A leucine with its side chain exposed on a β-sheet sits at the heart of this site, among strands that mix nonpolar and polar residues. The target is a DUF4440 domain-containing protein from Bacteroidota, and a 78-residue minibinder lays its second and third helices across those strands. Nothing here is measured experimentally: all structures and binding effects are computational predictions.

Target sequence: MNNKEKVITALVSFCNNIEKWFTGEGEQDMLYQEIVSGFSPDFKMITGDGDAVSFYMFSEWLPTVYGKFPSRLVILEDIEVQYSGKHGLATYTEIQTTEEETTRRASSAIFLLTEEKALWFHLIESWI

Starting binder, the first lead: MKTIEEIAKENGINARVKVKSDDDDDDDDVEIEVEFTAEEGVDLAAAIQNILKEAFASDNFNLGALIKLTTRIRKKSR

Predicted starting complex, target first:
Amino acid sequence: MNNKEKVITALVSFCNNIEKWFTGEGEQDMLYQEIVSGFSPDFKMITGDGDAVSFYMFSEWLPTVYGKFPSRLVILEDIEVQYSGKHGLATYTEIQTTEEETTRRASSAIFLLTEEKALWFHLIESWI
Amino acid sequence: MKTIEEIAKENGINARVKVKSDDDDDDDDVEIEVEFTAEEGVDLAAAIQNILKEAFASDNFNLGALIKLTTRIRKKSR
Repeated sequence: MNNKEKVITALVSFCNNIEKWFTGEGEQDMLYQEIVSGFSPDFKMITGDGDAVSFYMFSEWLPTVYGKFPSRLVILEDIEVQYSGKHGLATYTEIQTTEEETTRRASSAIFLLTEEKALWFHLIESWI
Repeated sequence: MKTIEEIAKENGINARVKVKSDDDDDDDDVEIEVEFTAEEGVDLAAAIQNILKEAFASDNFNLGALIKLTTRIRKKSR
């Protein structure tokens, strides 16, 4: 798998798995391990509101929302992928819909490229 | 070849790059921190994406040591 394919796989796999997580699809313990294994322990996210979220905070948040949003969809648009050295970049628009609302964010995700896969390393989100 | 600071400025963003090596006993953990600061009214969503795309295209992240990004929004004081 080349570096571009690693980044796309990590991105799409997380999008699909987090959607399953919100809706409660699948076996919870297996899905949890699949999700968190895609992340560097040094992962950090900056939300659209400027808040920092660590891997530890993300990993503790996941159990609080399993199955809590049975109609939520997670859609990615305008995906562009690049890489340089040991890092991959994906820029995209993330759209989340429920029955009551739709949110949109411009996202910039940086991945660590290993021999086997891309690991989520940084994510910066800005509300649209 | 443009620096990330120059690329950010073209997009209305001030980028500060800070190199940290606080742990003297660890020679592989050079921390590179990039802080983005925008004036009120700047479209941060589009600007950050454009900055990072251009930085990657110009090989600015081929340093092997990037471990932290931050953002801040500056507002005009009263």

## V17I and F56G

In the V17I/F56G variant, the predicted interaction with the target is greatly weakened. Binder Val17, in strand 1, has no lasting contact, but Phe56 in helix 2 rests against target Gln82, Tyr83, Ser84, His87, Gly88 and that central leucine, Leu89. The variant cannot be placed reliably. Losing the ring is the likelier cause, though the replacements are not separated.

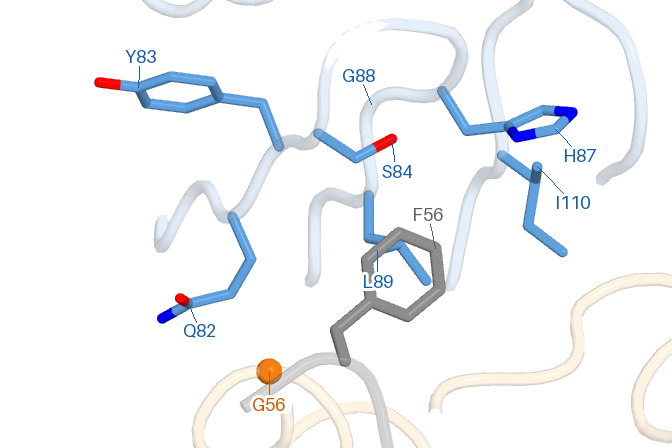
F56G beside target Gln82, Tyr83, His87 and Leu89, with the old side chain gray, the new residue orange and target residues blue. In every panel, a dashed line is a polar contact in that particular model; some don't hold up in repeat predictions, and the text doesn't count them.

## D59S, I67F and L69D

Set against the current lead, this variant's computed affinity comes out behind. In the lead, loop residue Asp59 hydrogen-bonds to target Ser84, while helix 3 brings Ile67 against target Phe121 and Leu69 against target His122 and Ile124. No dependable arrangement emerges afterward. Burying aspartate beside an isoleucine could be costly, but any of the replacements may contribute.

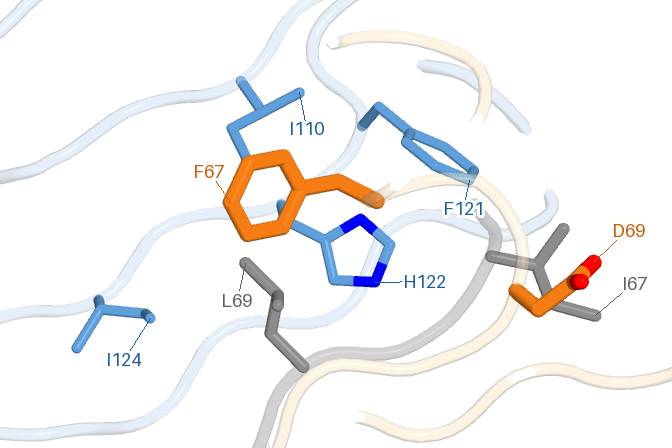
I67F and L69D, overlaid on the earlier pose, with target Phe121, His122 and Ile124.

## Q49S, F56S and K68N

Together, these replacements are predicted to be highly unfavorable for binding. Binder Gln49 reaches from helix 2 to hydrogen-bond with the backbone of target Tyr92 and Ser107, probably too far for serine, whereas binder Lys68 only grazes target His122. The ring at binder position 56 also disappears, and without a trustworthy complex the blame cannot be divided.

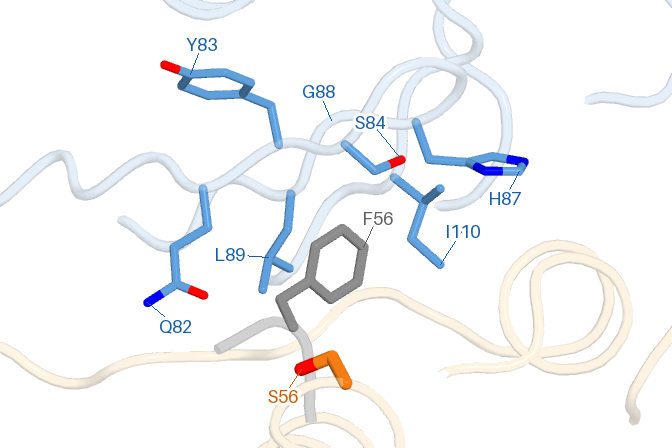
F56S with target Gln82, Tyr83, His87 and Leu89.

## F56N and F61S

All told, this variant is expected to bind much more weakly. The binder's loop residue Phe61 merely brushes target His87, so exchanging the broad face of Phe56 for a small amide looks like the greater loss. The new placement is uncertain.

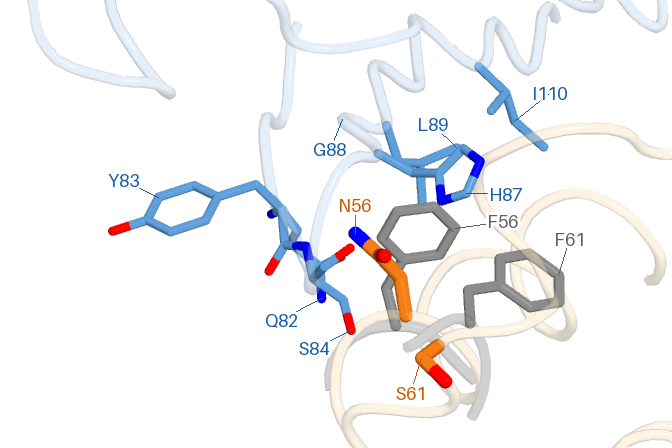
F56N and F61S, overlaid on the earlier pose, near target Tyr83, His87 and Leu89.

## N62T

In the model, N62T seems to bind about as strongly as the current lead. Neither asparagine nor threonine at this binder loop position engages the target consistently, and asparagine stays.

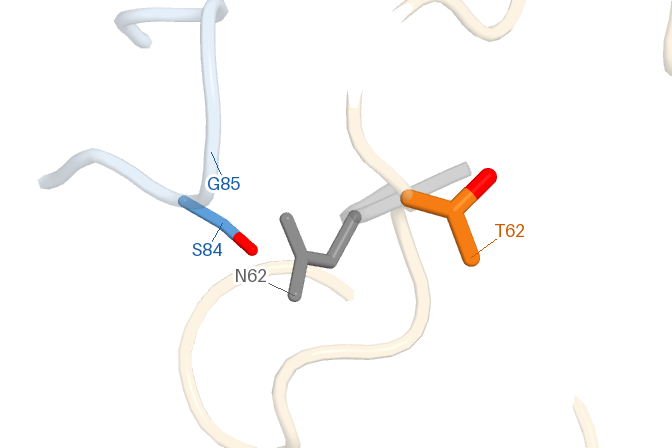
N62T near target Ser84 and Gly85.

## D59L

The D59L variant is a weaker predicted binder than the current lead. Leucine's side chain cannot reproduce the loop's hydrogen bond to target Ser84, and binder Ala45 also loses contact with target Ser126. Either loss could contribute.

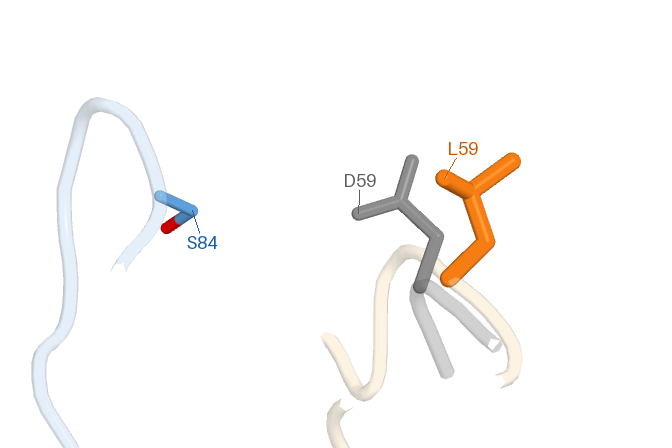
D59L beside target Ser84.

## F56S

With F56S alone, the modelled interaction is greatly weakened, and no convincing complex forms. This isolates binder Phe56. Presumably a small hydroxyl side chain cannot cover the surface around target Tyr83 and Leu89 as the ring does, which also fits the glycine and asparagine variants.

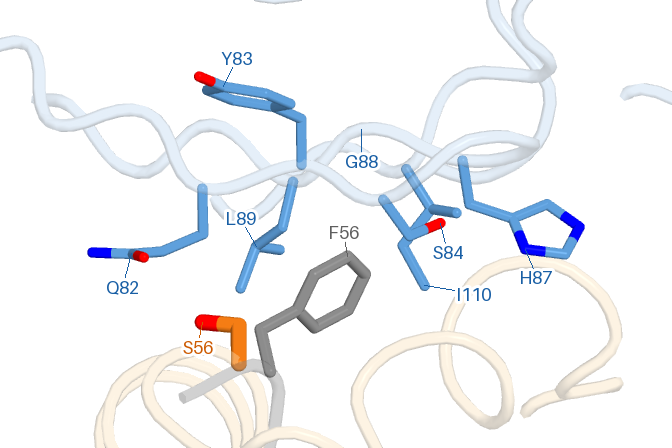
F56S facing target Tyr83, Ser84, Gly88 and Leu89.

## L44E, L63I and G64D

This variant's predicted affinity comes out ahead, and it becomes the current lead. In binder helix 3, Ile63 settles against target His87 and Ile110, where leucine had no stable contact. Binder Glu44 and Asp64 give up their predecessors' glancing contacts with target Ser126 and His87.

Binder Ile67 and Thr70 gain contacts with target His122, and Thr70 with target Ile124, while binder Ala45 leaves target Ser126. The β-branched isoleucine may seat the helix better, but the gain belongs to the combination.

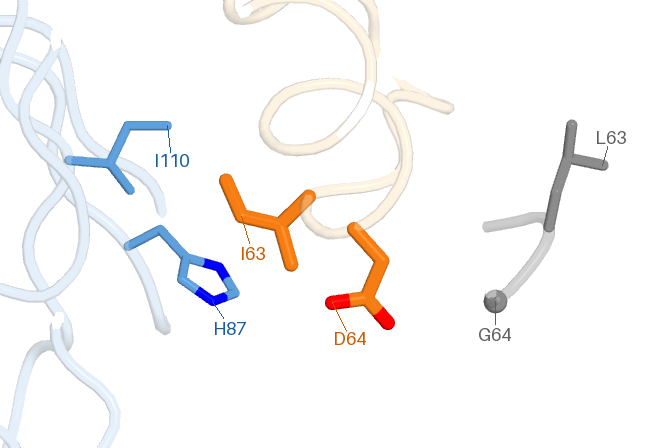
L63I and G64D with target His87 and Ile110, the old binder overlaid on the new pose.

## L52S and F56V

This pair is computed to be very unfavorable for binding. In binder helix 2, Ser52 retains leucine's contact with target Leu89 and adds a hydrogen bond to target Ser108. Val56 still meets target Tyr83 and Leu89 but misses Gln82, His87 and Gly88. The new bond apparently cannot repay the lost nonpolar bulk.

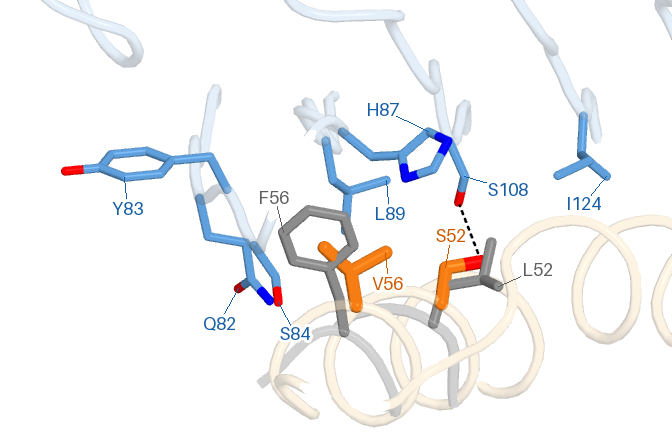
F56V and L52S with target Tyr83, Leu89 and Ser108.

## I63G and R74Y

All told, this variant is predicted to bind much like the current lead, which stays. Binder Gly63 only skims target Gly85 and Lys86. Further along helix 3, Tyr74 loses arginine's hold on target Ile46, Gly48 and Ile124. However, the binder shifts, and backbone hydrogen bonds from its Asn62 and Ile67 to target Ser84 and His87 may compensate.

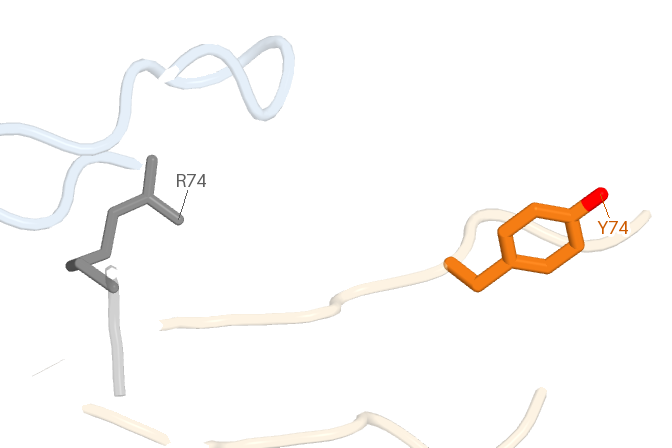
R74Y, with the old binder overlaid on the new pose and no target residue close enough to draw.

## K53T, F56N and I67Q

By prediction, this variant seems to bind far less strongly than the current lead. It removes binder Lys53, which forms a salt bridge from helix 2 to target Glu80, and turns the binder's nonpolar Phe56 and Ile67 into amides. No reliable complex results, and the individual costs remain unresolved.

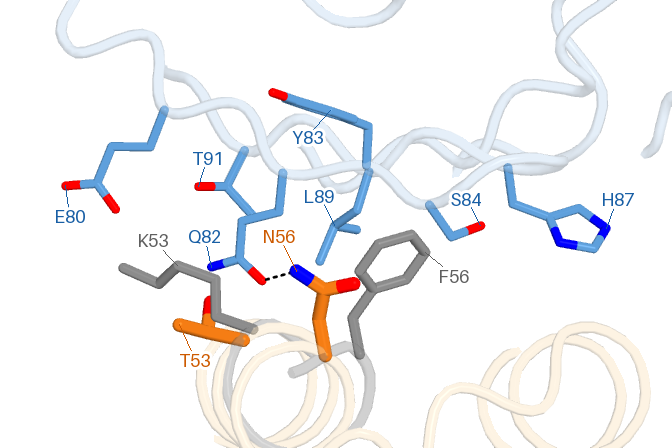
F56N and K53T with target Glu80, Gln82, Leu89 and Thr91.

## N62G

The N62G variant is a stronger predicted binder and becomes the current lead. Neither loop residue holds the target directly. Elsewhere, binder Arg74 gains a hydrogen bond to the backbone of target Glu125, while binder Thr70 loses its bond to target His122. Glycine may allow a turn into helix 3 that asparagine and threonine resist, although the contacts do not establish this.

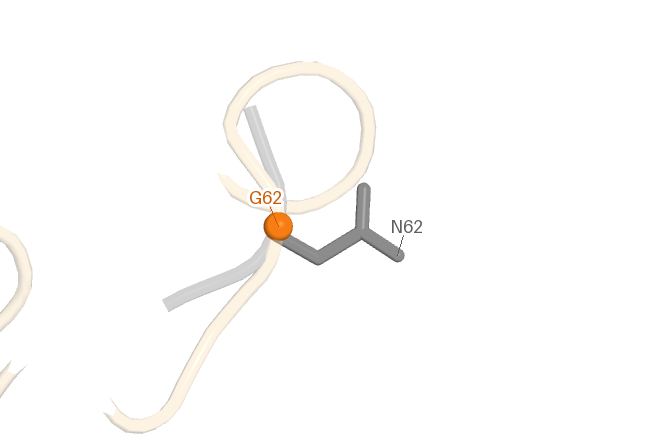
N62G, with no target residue close enough to draw.

## R74K

In the R74K variant, the computed interaction is essentially preserved. Lysine keeps contact with target Ile46 and Ile124 and bonds to the backbone of Gly48 and Glu125, but drops arginine's bonds to target Thr47 and Ser126. A long, positively charged donor appears sufficient in this pose. The lead retains arginine.

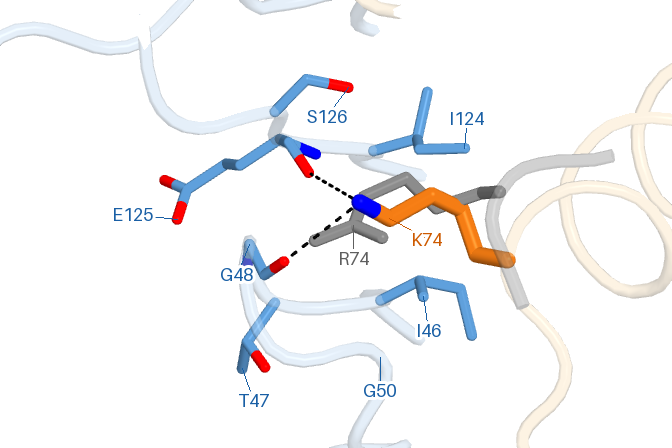
R74K among target Ile46, Gly48, Ile124 and Glu125.

## Q49H and L52D

Against the current lead, this variant's modelled affinity falls behind. Binder His49 keeps the bond to the backbone of target Ser107 but loses that to Tyr92. Binder Asp52 bonds to target Ser108 while putting a charge against Leu89, and binder Lys53 loses packing against target Gln82. Desolvating the carboxylate may add to these losses.

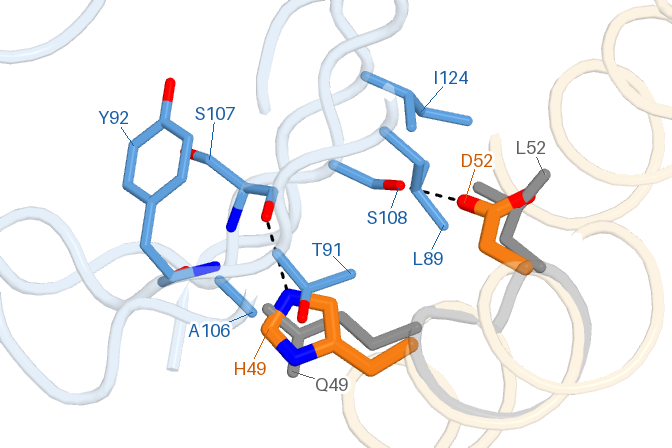
Q49H and L52D with target Leu89, Tyr92, Ser107 and Ser108.

## D59G and I63L

These replacements are predicted to be roughly neutral and are not kept. Binder Asp59 has no persistent contact in this lead, nor does glycine. Binder Leu63 meets target His87, Ile110 and Phe121 just as isoleucine does, so β-branching appears unnecessary here.

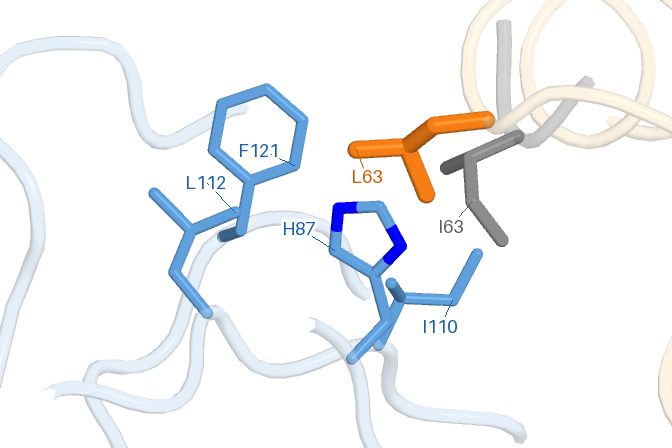
I63L with target His87, Ile110, Leu112 and Phe121.

## I63P and R74K

Overall, this variant is expected to bind more weakly. The binder shifts: its Pro63 only brushes target Gly85 and Lys86, its Ile67 leaves target Phe121 and His122, and its Lys74 disengages. New backbone bonds to target Lys86 and His87 apparently fall short. Since R74K alone is neutral, proline, which can distort a helix, is the likelier cause.

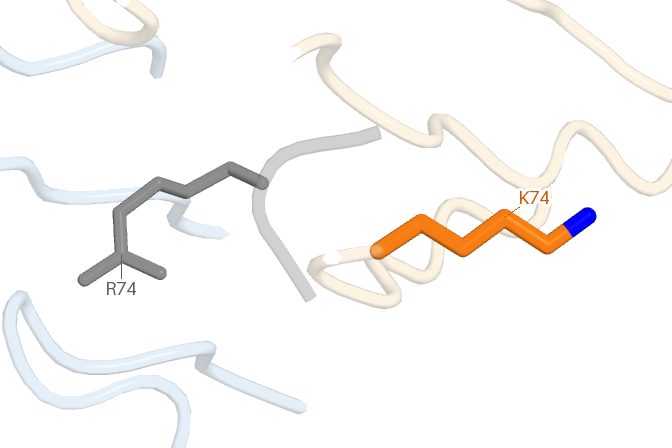
R74K, with the old binder overlaid on the new pose and no target residue within drawing range.

## N60V and F61Q

In the model, this variant seems to bind more strongly than the current lead, and it takes over. Neither binder loop position holds the target before or after, so the effect is probably indirect. Binder Lys53 moves its packing from target Gln82 to Glu80, binder Phe56 regains target Ser84, and the backbone of binder Ala57 bonds to target Gln82.

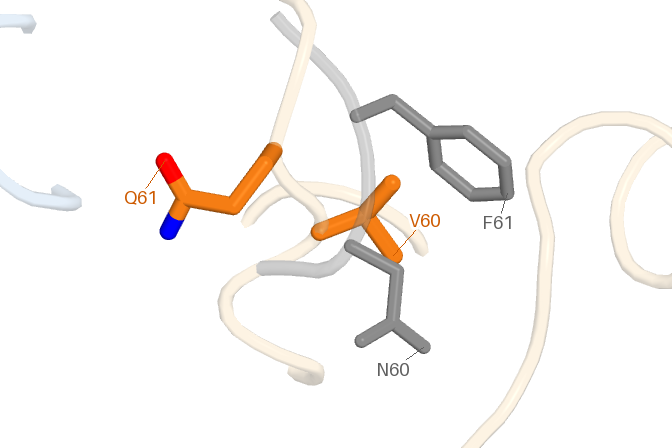
N60V and F61Q, with no target residue near enough to draw.

## What this target wants

The best design carries L44E, N60V, F61Q, N62G, L63I and G64D. Its interface is confidently modelled, and its predicted binding is far better than the starting binder's.

Final sequence: MKTIEEIAKENGINARVKVKSDDDDDDDDVEIEVEFTAEEGVDEAAAIQNILKEAFASDVQGIDALIKLTTRIRKKSR

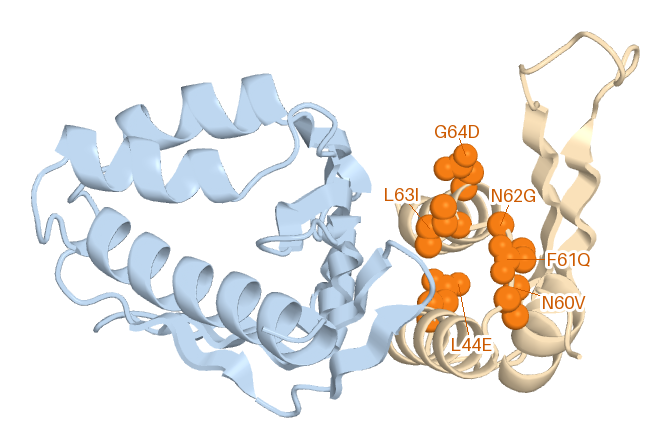
The final complex, with the target pale blue, the binder pale orange and side chains that differ from the start as orange spheres.

Above all, the predictions favor keeping the aromatic ring of binder Phe56 over target Tyr83, His87 and Leu89. Combined replacements suggest supporting it with nonpolar Leu52, with Gln49 bonding to the target's backbone, and with Lys53 opposite target Glu80.

On binder helix 3, they favor aliphatic side chains at 63 and 67 against target Ile110 and Phe121, and arginine or lysine at 74, although a shifted pose with Gly63 and Tyr74 does about as well. The connecting loop at 60 to 62 can improve predicted binding without holding the target itself. The predictions argue against smaller side chains at 56 and, less conclusively, against aspartate at 52 or 69 and proline at 63.